# Side-chain swaps in a minibinder against cytidine deaminase

The target is cytidine deaminase from unclassified Cryomorphaceae.

Target sequence: MNIQVPIEVVERSELSARQRELLEQAIGALDHAHAPYSGFRVAAAARLANGQIVTGTNQENASYPVGICAERVALSAVNSIAPGARILEMVVTYRPSSGPGHTPLAPCGMCRQALVEQHVRQKDALGLMLAAESGPVWLVGNASDLLPLAFTPSDLD

Starting binder: DKEKKLKRKKRYLKSMLQSIFQFFFFQLYLIFKNRDKLSKEKFERAIISAIYNLKEDLISFFKIAKIILFNH

The two are predicted to dock like this:
């Protein structure tokens, strides 16, 4: 069995105005992160079908398992602020304590599973952009592709 | 100070690694708990997906660890 995850690598100059705006919103949110233990700030921004942009930032905790990643903060906020809203596209970016990063990073497995759940809930795919503060951008047309063959709610019943 | 910050970073990275394996084993638990509800094909698919996710988590973890520990 072959598993393929389609990822398009683009230069920042190739981003649309809407993609650039969404990325700028995520980068602007990085200072809102609470990361005193790792020094590693992460931000996410979600564009909703109604035009709203909702951000989330990682929130670390002294009891480490209590911490919440930026993606899950954003997904939770969307579903609390605008229940039933469809997310069109989401971006994830990061900033180490040493300064801006240059290479995108993929979401963790828990966040990949949360993105699958959002896809199922809204009954439509959402796009994902992965970007550091500089360098190329990774475009994933369907965020659920980052967890191929995923265990879904239909597998439980 | 630098030594204290480094200890905190290493401790946090250990917790991240523990969370990665905890999530993986919980995925396995769910797959086996629901085995009687799954066709052979769905069971095999679920196992492969859990392994794939662990691999990707570990790759990302070591990239992040390098960044956090070496300021790059």
């Amino acid at each position: 069995m072959n598993i393929q995850v389609p990822i398009e690598v683009v230069e920042r100059s190739e981003l649309s105005a809407r993609q650039r705006e969404l990325l700028e919103q995520a980068i602007g949110a990085l200072d809102h992160a609470h990361a005193p233990y790792s020094g590693f700030r992460v931000a996410a921004a979600a564009r909703l079908a109604n035009g709203q942009i909702v951000t989330g930032t990682n929130q670390e905790n002294a009891s480490y398992p209590v911490g919440i990643c930026a993606e899950r903060v954003a997904l939770s906020a969307v579903n609390s602020i605008a229940p039933g809203a469809r997310i069109l596209e989401m971006v994830v970016t990061y900033r180490p304590s040493s300064g801006p990063g240059h290479t995108p990073l993929a979401p963790c497995g828990m966040c990949r599973q949360a993105l699958v759940e959002q896809h199922v809930r809204q009954k439509d795919a959402l796009g994902l952009m992965l970007a550091a503060e500089s360098g190329p951008v990774w475009l994933v047309g369907n965020a659920s592709d980052l967890l191929p063959l995923a265990f879904t709610p239909s597998d439980l019943d | 100070d630098k030594e204290k910050k480094l200890k905190r970073k290493k401790r946090y990275l250990k917790s991240m690694l523990q969370s990665i394996f905890q999530f993986f084993f919980f995925q396995l638990y769910l797959i086996f708990k629901n085995r009687d509800k799954l066709s052979k094909e769905k069971f095999e698919r679920a196992i492969i997906s859990a392994i794939y996710n662990l691999k990707e988590d570990l790759i990302s973890f070591f990239k992040i660890a390098k960044i956090i520990l070496f300021n790059h």

All structures and outcomes here are computed predictions, not measurements, and real binding may differ.

## I64→L

Problem: In the model, does the binder swap I64→L tighten or loosen the complex?

Solution: It loosens the modelled complex. The binder's I64, on its second helix, rests against target F40 and L105. Leucine is equally greasy but branches differently, and the binder no longer docks reliably, suggesting that shape matters here. The starting design remains the running best.

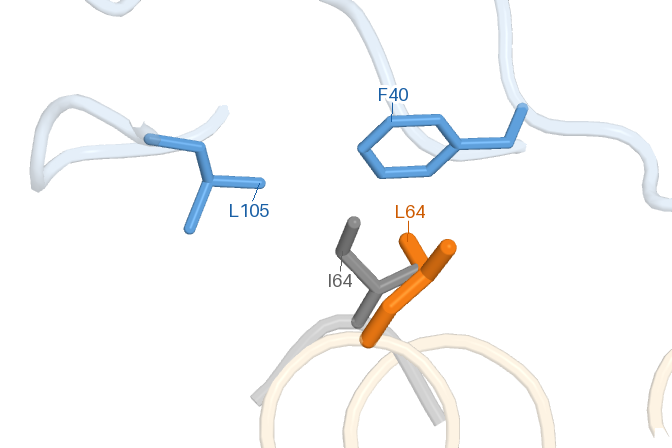
I64→L beside target F40 and L105, with the old side chain gray, the new one orange and target residues blue. Each close-up shows one of several predicted models, with close polar atoms joined by dashes; the description keeps to bonds found in a majority of the models.

## N53→I

Problem: True or false: N53→I strengthens predicted binding.

Solution: False; predicted binding weakens. The binder's N53, midway along helix 2, touches target L147. Isoleucine might seem a natural partner for leucine, yet the placement becomes uncertain, perhaps because this spot needs a compact polar amide.

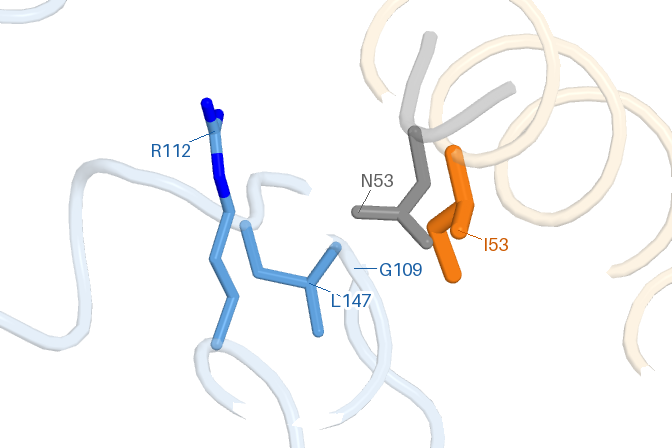
N53→I with target G109, R112 and L147.

## Y52→H + E56→D + I67→V

Problem: Classify Y52→H + E56→D + I67→V as affinity-enhancing, affinity-reducing or neutral.

Solution: Affinity-reducing, by prediction. Along binder helix 2, Y52 leans on target P148, E56 forms a salt bridge with target R112, and I67 meets target F40 and P96. Every replacement is smaller and may fall short of its partner, but the loss of a clear docking arrangement cannot be assigned to one.

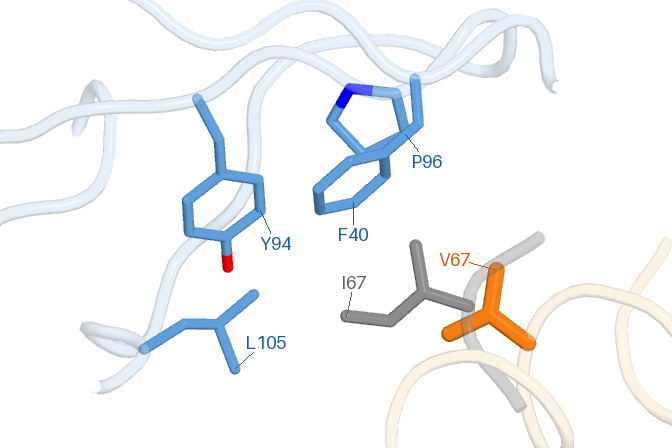
I67→V, laid onto the earlier design's pose, with target F40, Y94, P96 and L105.

## K9→A + L30→W + I68→S

Problem: How does K9→A + L30→W + I68→S bind compared with the running best?

Solution: More weakly, the model predicts. On binder helix 1, K9 touches target S38 and L30 touches target F151; on helix 2, I68 covers target F40. Two side chains shrink while one grows bulky, and any of them could explain why the variant finds no definite seat.

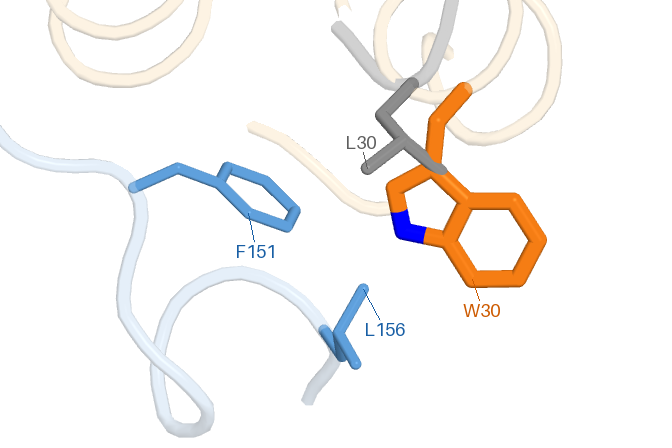
L30→W near target F151 and L156.

## R8→I + K42→S + R45→F

Problem: Is R8→I + K42→S + R45→F something I'd regret ordering, binding-wise?

Solution: Probably; binding is expected to worsen. The binder's R8 grazes target Y37 and Y64, its K42 grazes target D155, and its R45 lies against target L149. Three positive charges disappear together and the docking becomes doubtful, with no single cause isolated.

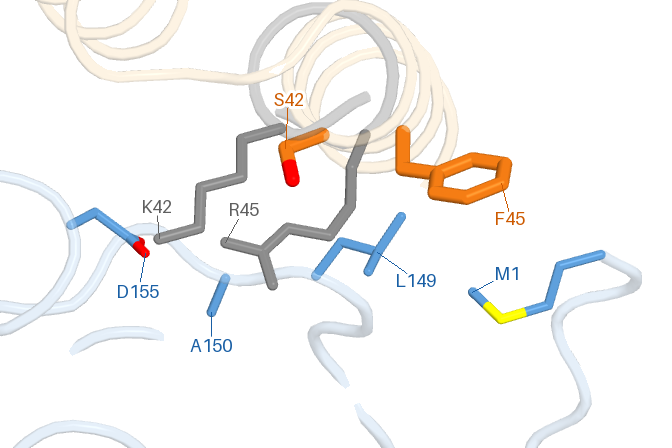
R45→F and K42→S with target M1, L149, A150 and D155.

## S49→M + K63→I + I68→D

Problem: Would you kindly tell me whether S49→M + K63→I + I68→D binds more tightly or more loosely than the running best?

Solution: More loosely in the prediction, with no dependable placement. The binder's S49 hydrogen-bonds to the backbone of target P148 and L149, while its K63 and I68 contact target L105 and F40, respectively. Methionine lacks serine's hydroxyl, and aspartate brings charge to an aromatic surface; either, or the swap at 63, could contribute.

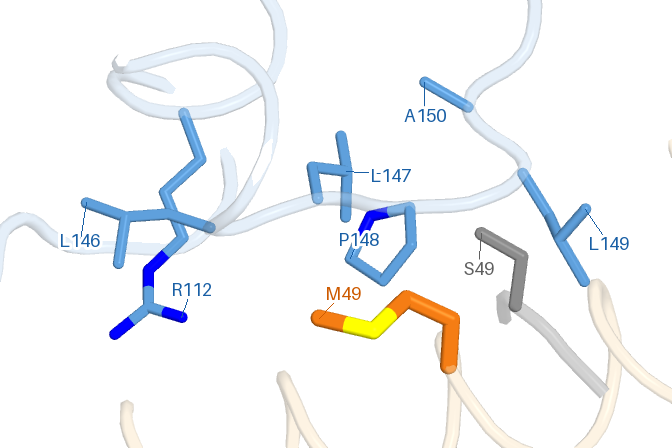
S49→M beside target R112 and L146 through A150.

## F23→M

Problem: In the model, does F23→M tighten or loosen the complex?

Solution: It loosens the modelled complex greatly. From binder helix 1, F23 presses on G109, M110 and Q113 in a target helix. Flexible methionine presumably cannot replace that broad, rigid ring, and the model cannot settle on a bound position.

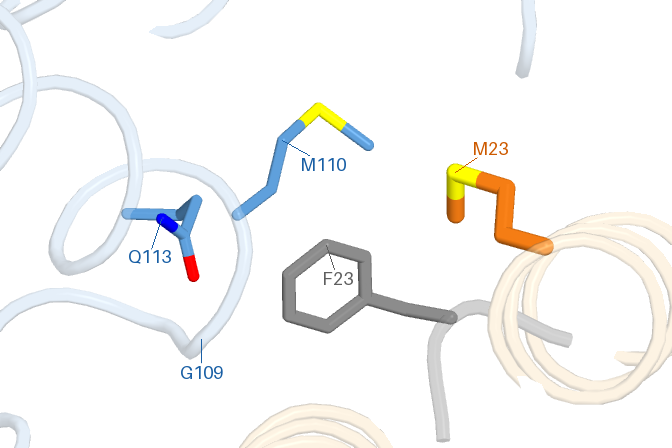
F23→M against target G109, M110 and Q113.

## N53→H

Problem: True or false: N53→H strengthens predicted binding.

Solution: False; predicted binding is much weaker, and the docking uncertain. Histidine keeps polarity at the binder position next to target L147, but adds a ring. Taken with the isoleucine result, this suggests that asparagine's size and hydrogen-bonding geometry both matter.

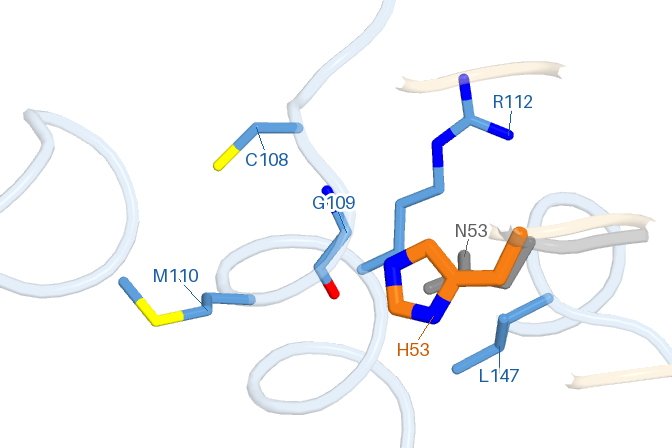
N53→H among target C108, G109, M110, R112 and L147.

## E56→R

Problem: Classify E56→R as affinity-enhancing, affinity-reducing or neutral.

Solution: Strongly affinity-reducing in the model, which finds no convincing complex. The binder's E56 pairs with target R112, so arginine likely turns an attraction into a repulsion.

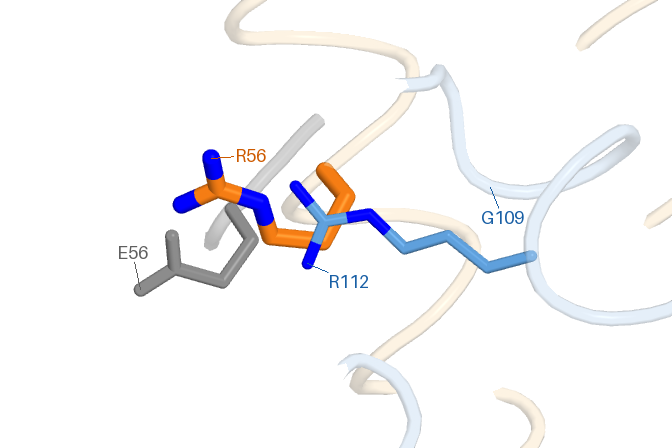
E56→R with target G109 and R112.

## H72→K

Problem: How does H72→K bind compared with the running best?

Solution: About as well, by prediction. The binder's last residue, H72, only brushes target S98, and lysine makes no lasting contact. This tip apparently contributes little, and the swap is not kept.

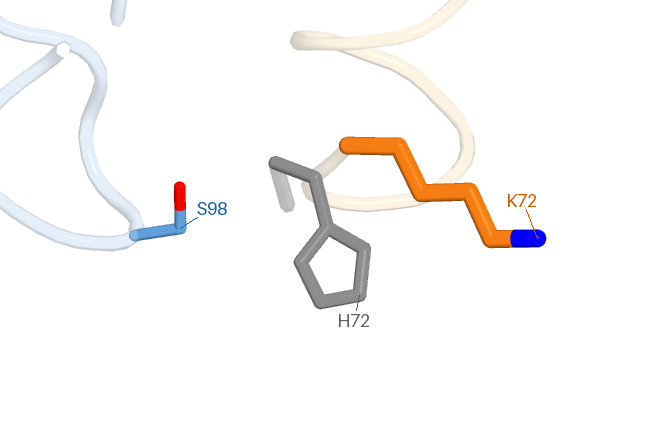
H72→K near target S98.

## I67→Y

Problem: Is I67→Y something I'd regret ordering, binding-wise?

Solution: Probably; predicted binding gets worse. The binder's I67 nestles against target F40 and P96. Tyrosine's long, hydroxyl-tipped ring may be too large for that nonpolar patch, and the binder loses its well-defined position.

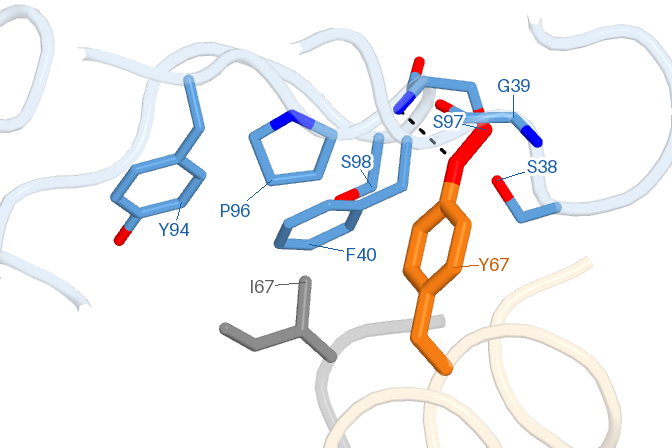
I67→Y with target S38, G39, F40, Y94, P96, S97 and S98.

## R11→S + Q27→V + R45→Y

Problem: Could you please tell me whether R11→S + Q27→V + R45→Y binds more tightly or more loosely than the running best?

Solution: Far more loosely, the model suggests, with no trustworthy docking. The binder's R11 lies on target Y64, its Q27 skims target Q113, and its R45 meets target L149. Both variants with an aromatic ring at 45 lose ground, though their companion swaps could be responsible.

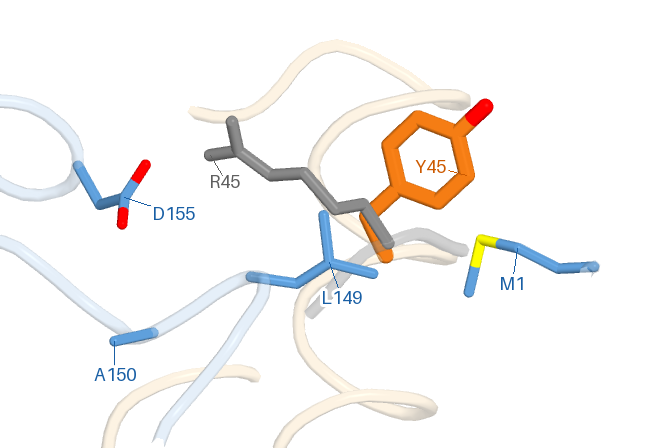
R45→Y with target M1, L149, A150 and D155.

## A46→H

Problem: In the model, does A46→H tighten or loosen the complex?

Solution: It tightens the modelled complex. The binder's A46, on helix 2, makes no consistent contact. Histidine reaches target F151 and D155, hydrogen-bonding to D155 and to the backbone of target L149, so a polar ring seems to suit this mixed surface. Binder I31 also gains contact with target F151, and binder K42 forms a salt bridge with target D155. This variant becomes the running best.

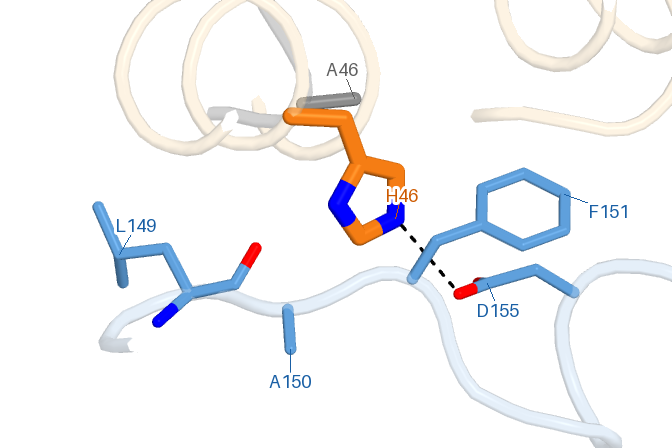
A46→H beside target L149, A150, F151 and D155.

## H46→F

Problem: True or false: H46→F strengthens predicted binding.

Solution: False; predicted binding drops. Phenylalanine fits against target L149, F151 and D155 but cannot make histidine's hydrogen bonds, and binder L38 loses its contact with target D155. Filling the space appears to be only part of the job, so H46 stays.

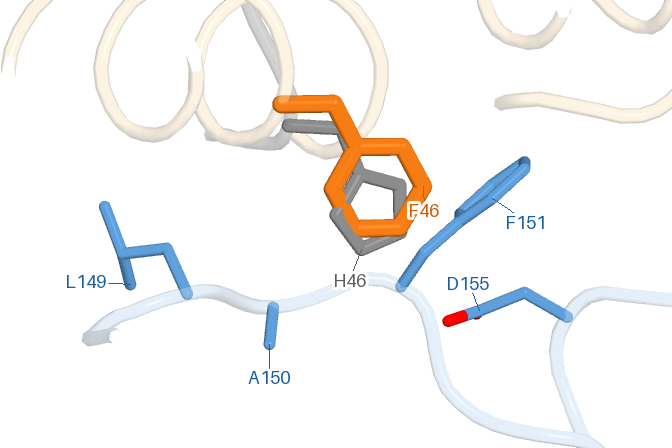
H46→F beside target L149, A150, F151 and D155.

## D57→L

Problem: Classify D57→L as affinity-enhancing, affinity-reducing or neutral.

Solution: Sharply affinity-reducing, by prediction. The binder's D57, on helix 2, touches target C108 and hydrogen-bonds to the backbone of target G109. Leucine's side chain cannot accept that bond, which may be why no clear binding mode emerges.

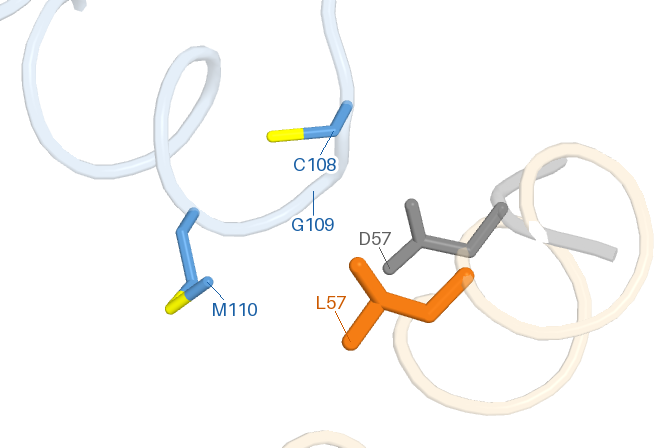
D57→L with target C108, G109 and M110.

## D57→E

Problem: How does D57→E bind compared with the running best?

Solution: Far more weakly in the model, again without a secure placement. Glutamate keeps the charge but is one carbon longer. The bond to target G109 seems to require an acceptor at just aspartate's reach.

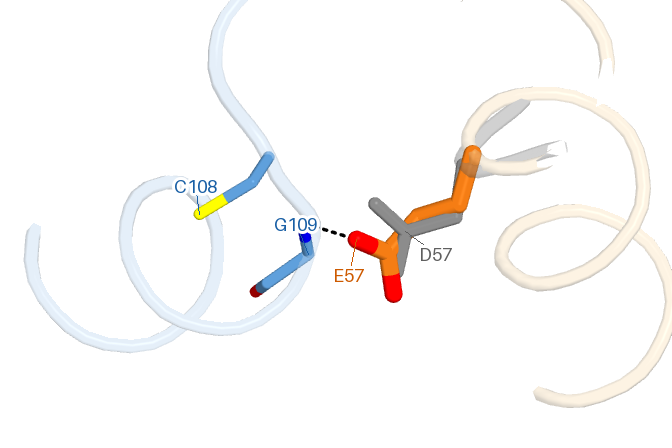
D57→E with target C108 and G109.

## R45→Q

Problem: Is R45→Q something I'd regret ordering, binding-wise?

Solution: Not on this prediction; binding improves greatly. Glutamine rests on target L149 just as the binder's arginine does, so the contacts do not explain the gain. A smaller, neutral side chain may simply fit better beside H46. The swap joins the running best.

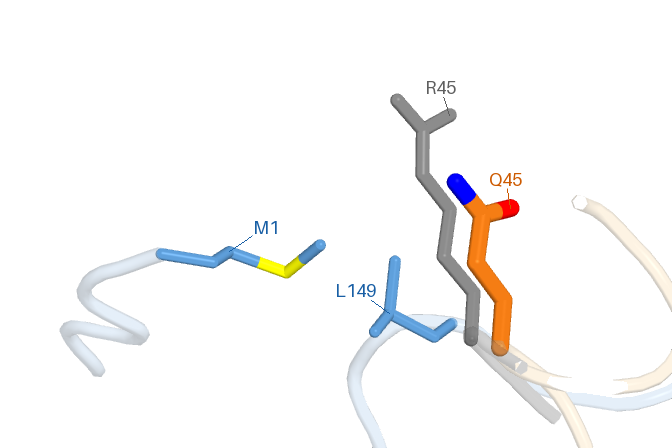
R45→Q near target M1 and L149.

## S60→N + K63→Q + I67→L

Problem: Would you be so kind as to say whether S60→N + K63→Q + I67→L binds more tightly or more loosely than the running best?

Solution: More tightly, the model predicts. The binder's S60 only skirts target A106, P107 and R112, whereas the longer asparagine hydrogen-bonds to the A106 backbone. Binder Q63 keeps lysine's contact with target L105. Binder L67 retains target F40, P96 and L105 and adds Y94, while binder D57 loses touch with target C108. The new bond and wider packing may both help, but neither is isolated. All three swaps are kept.

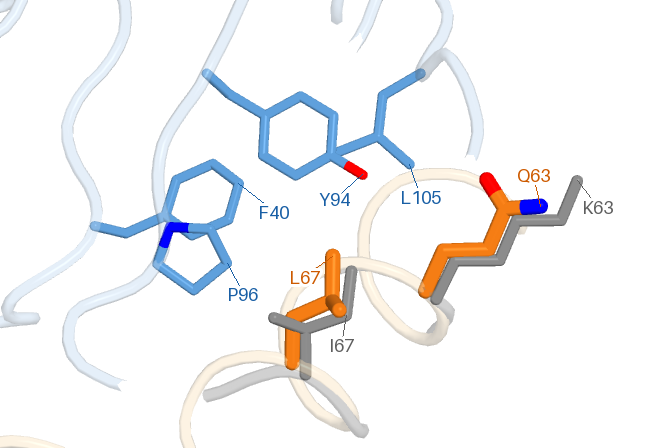
I67→L and K63→Q with target F40, Y94, P96 and L105.

## What this target wants from a binder

The overall best design carries R45→Q + A46→H + S60→N + K63→Q + I67→L. Its interface is modelled with confidence, and its predicted binding is far better than the start's.

Final binder: DKEKKLKRKKRYLKSMLQSIFQFFFFQLYLIFKNRDKLSKEKFEQHIISAIYNLKEDLINFFQIAKLILFNH

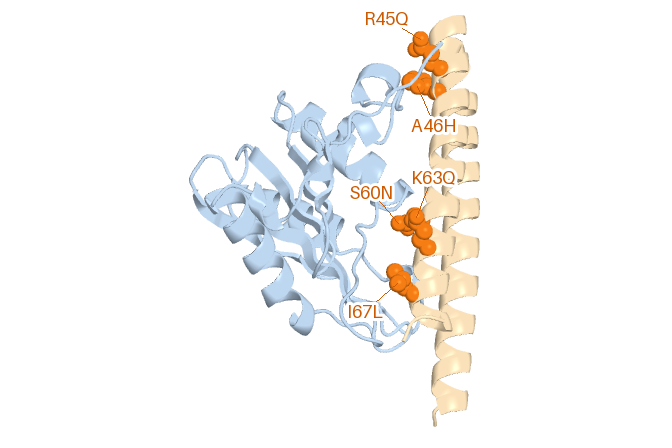
The final complex, with the target pale blue, the binder pale orange and side chains that differ from the start as orange spheres.

The predictions favor closely fitted polar groups along binder helix 2: histidine at 46 for target L149 and D155, asparagine at 53 and aspartate at 57 by target G109, and glutamate at 56 opposite target R112. Glutamine is preferred over arginine at 45. Binder S49 and N60 also bond to the target's backbone, though neither is tested alone.

For packing, the predictions favor phenylalanine at binder position 23 against target G109, M110 and Q113, and branched aliphatic side chains around target F40: isoleucine at 64 and, on evidence from combined swaps, leucine at 67 and isoleucine at 68.

They argue against a positive charge at 56, a purely nonpolar ring at 46, tyrosine at 67, and isoleucine or histidine at 53. Even mild-looking swaps such as I64→L and D57→E cost predicted binding, so matching a side chain's chemistry without its length and shape appears not to be enough.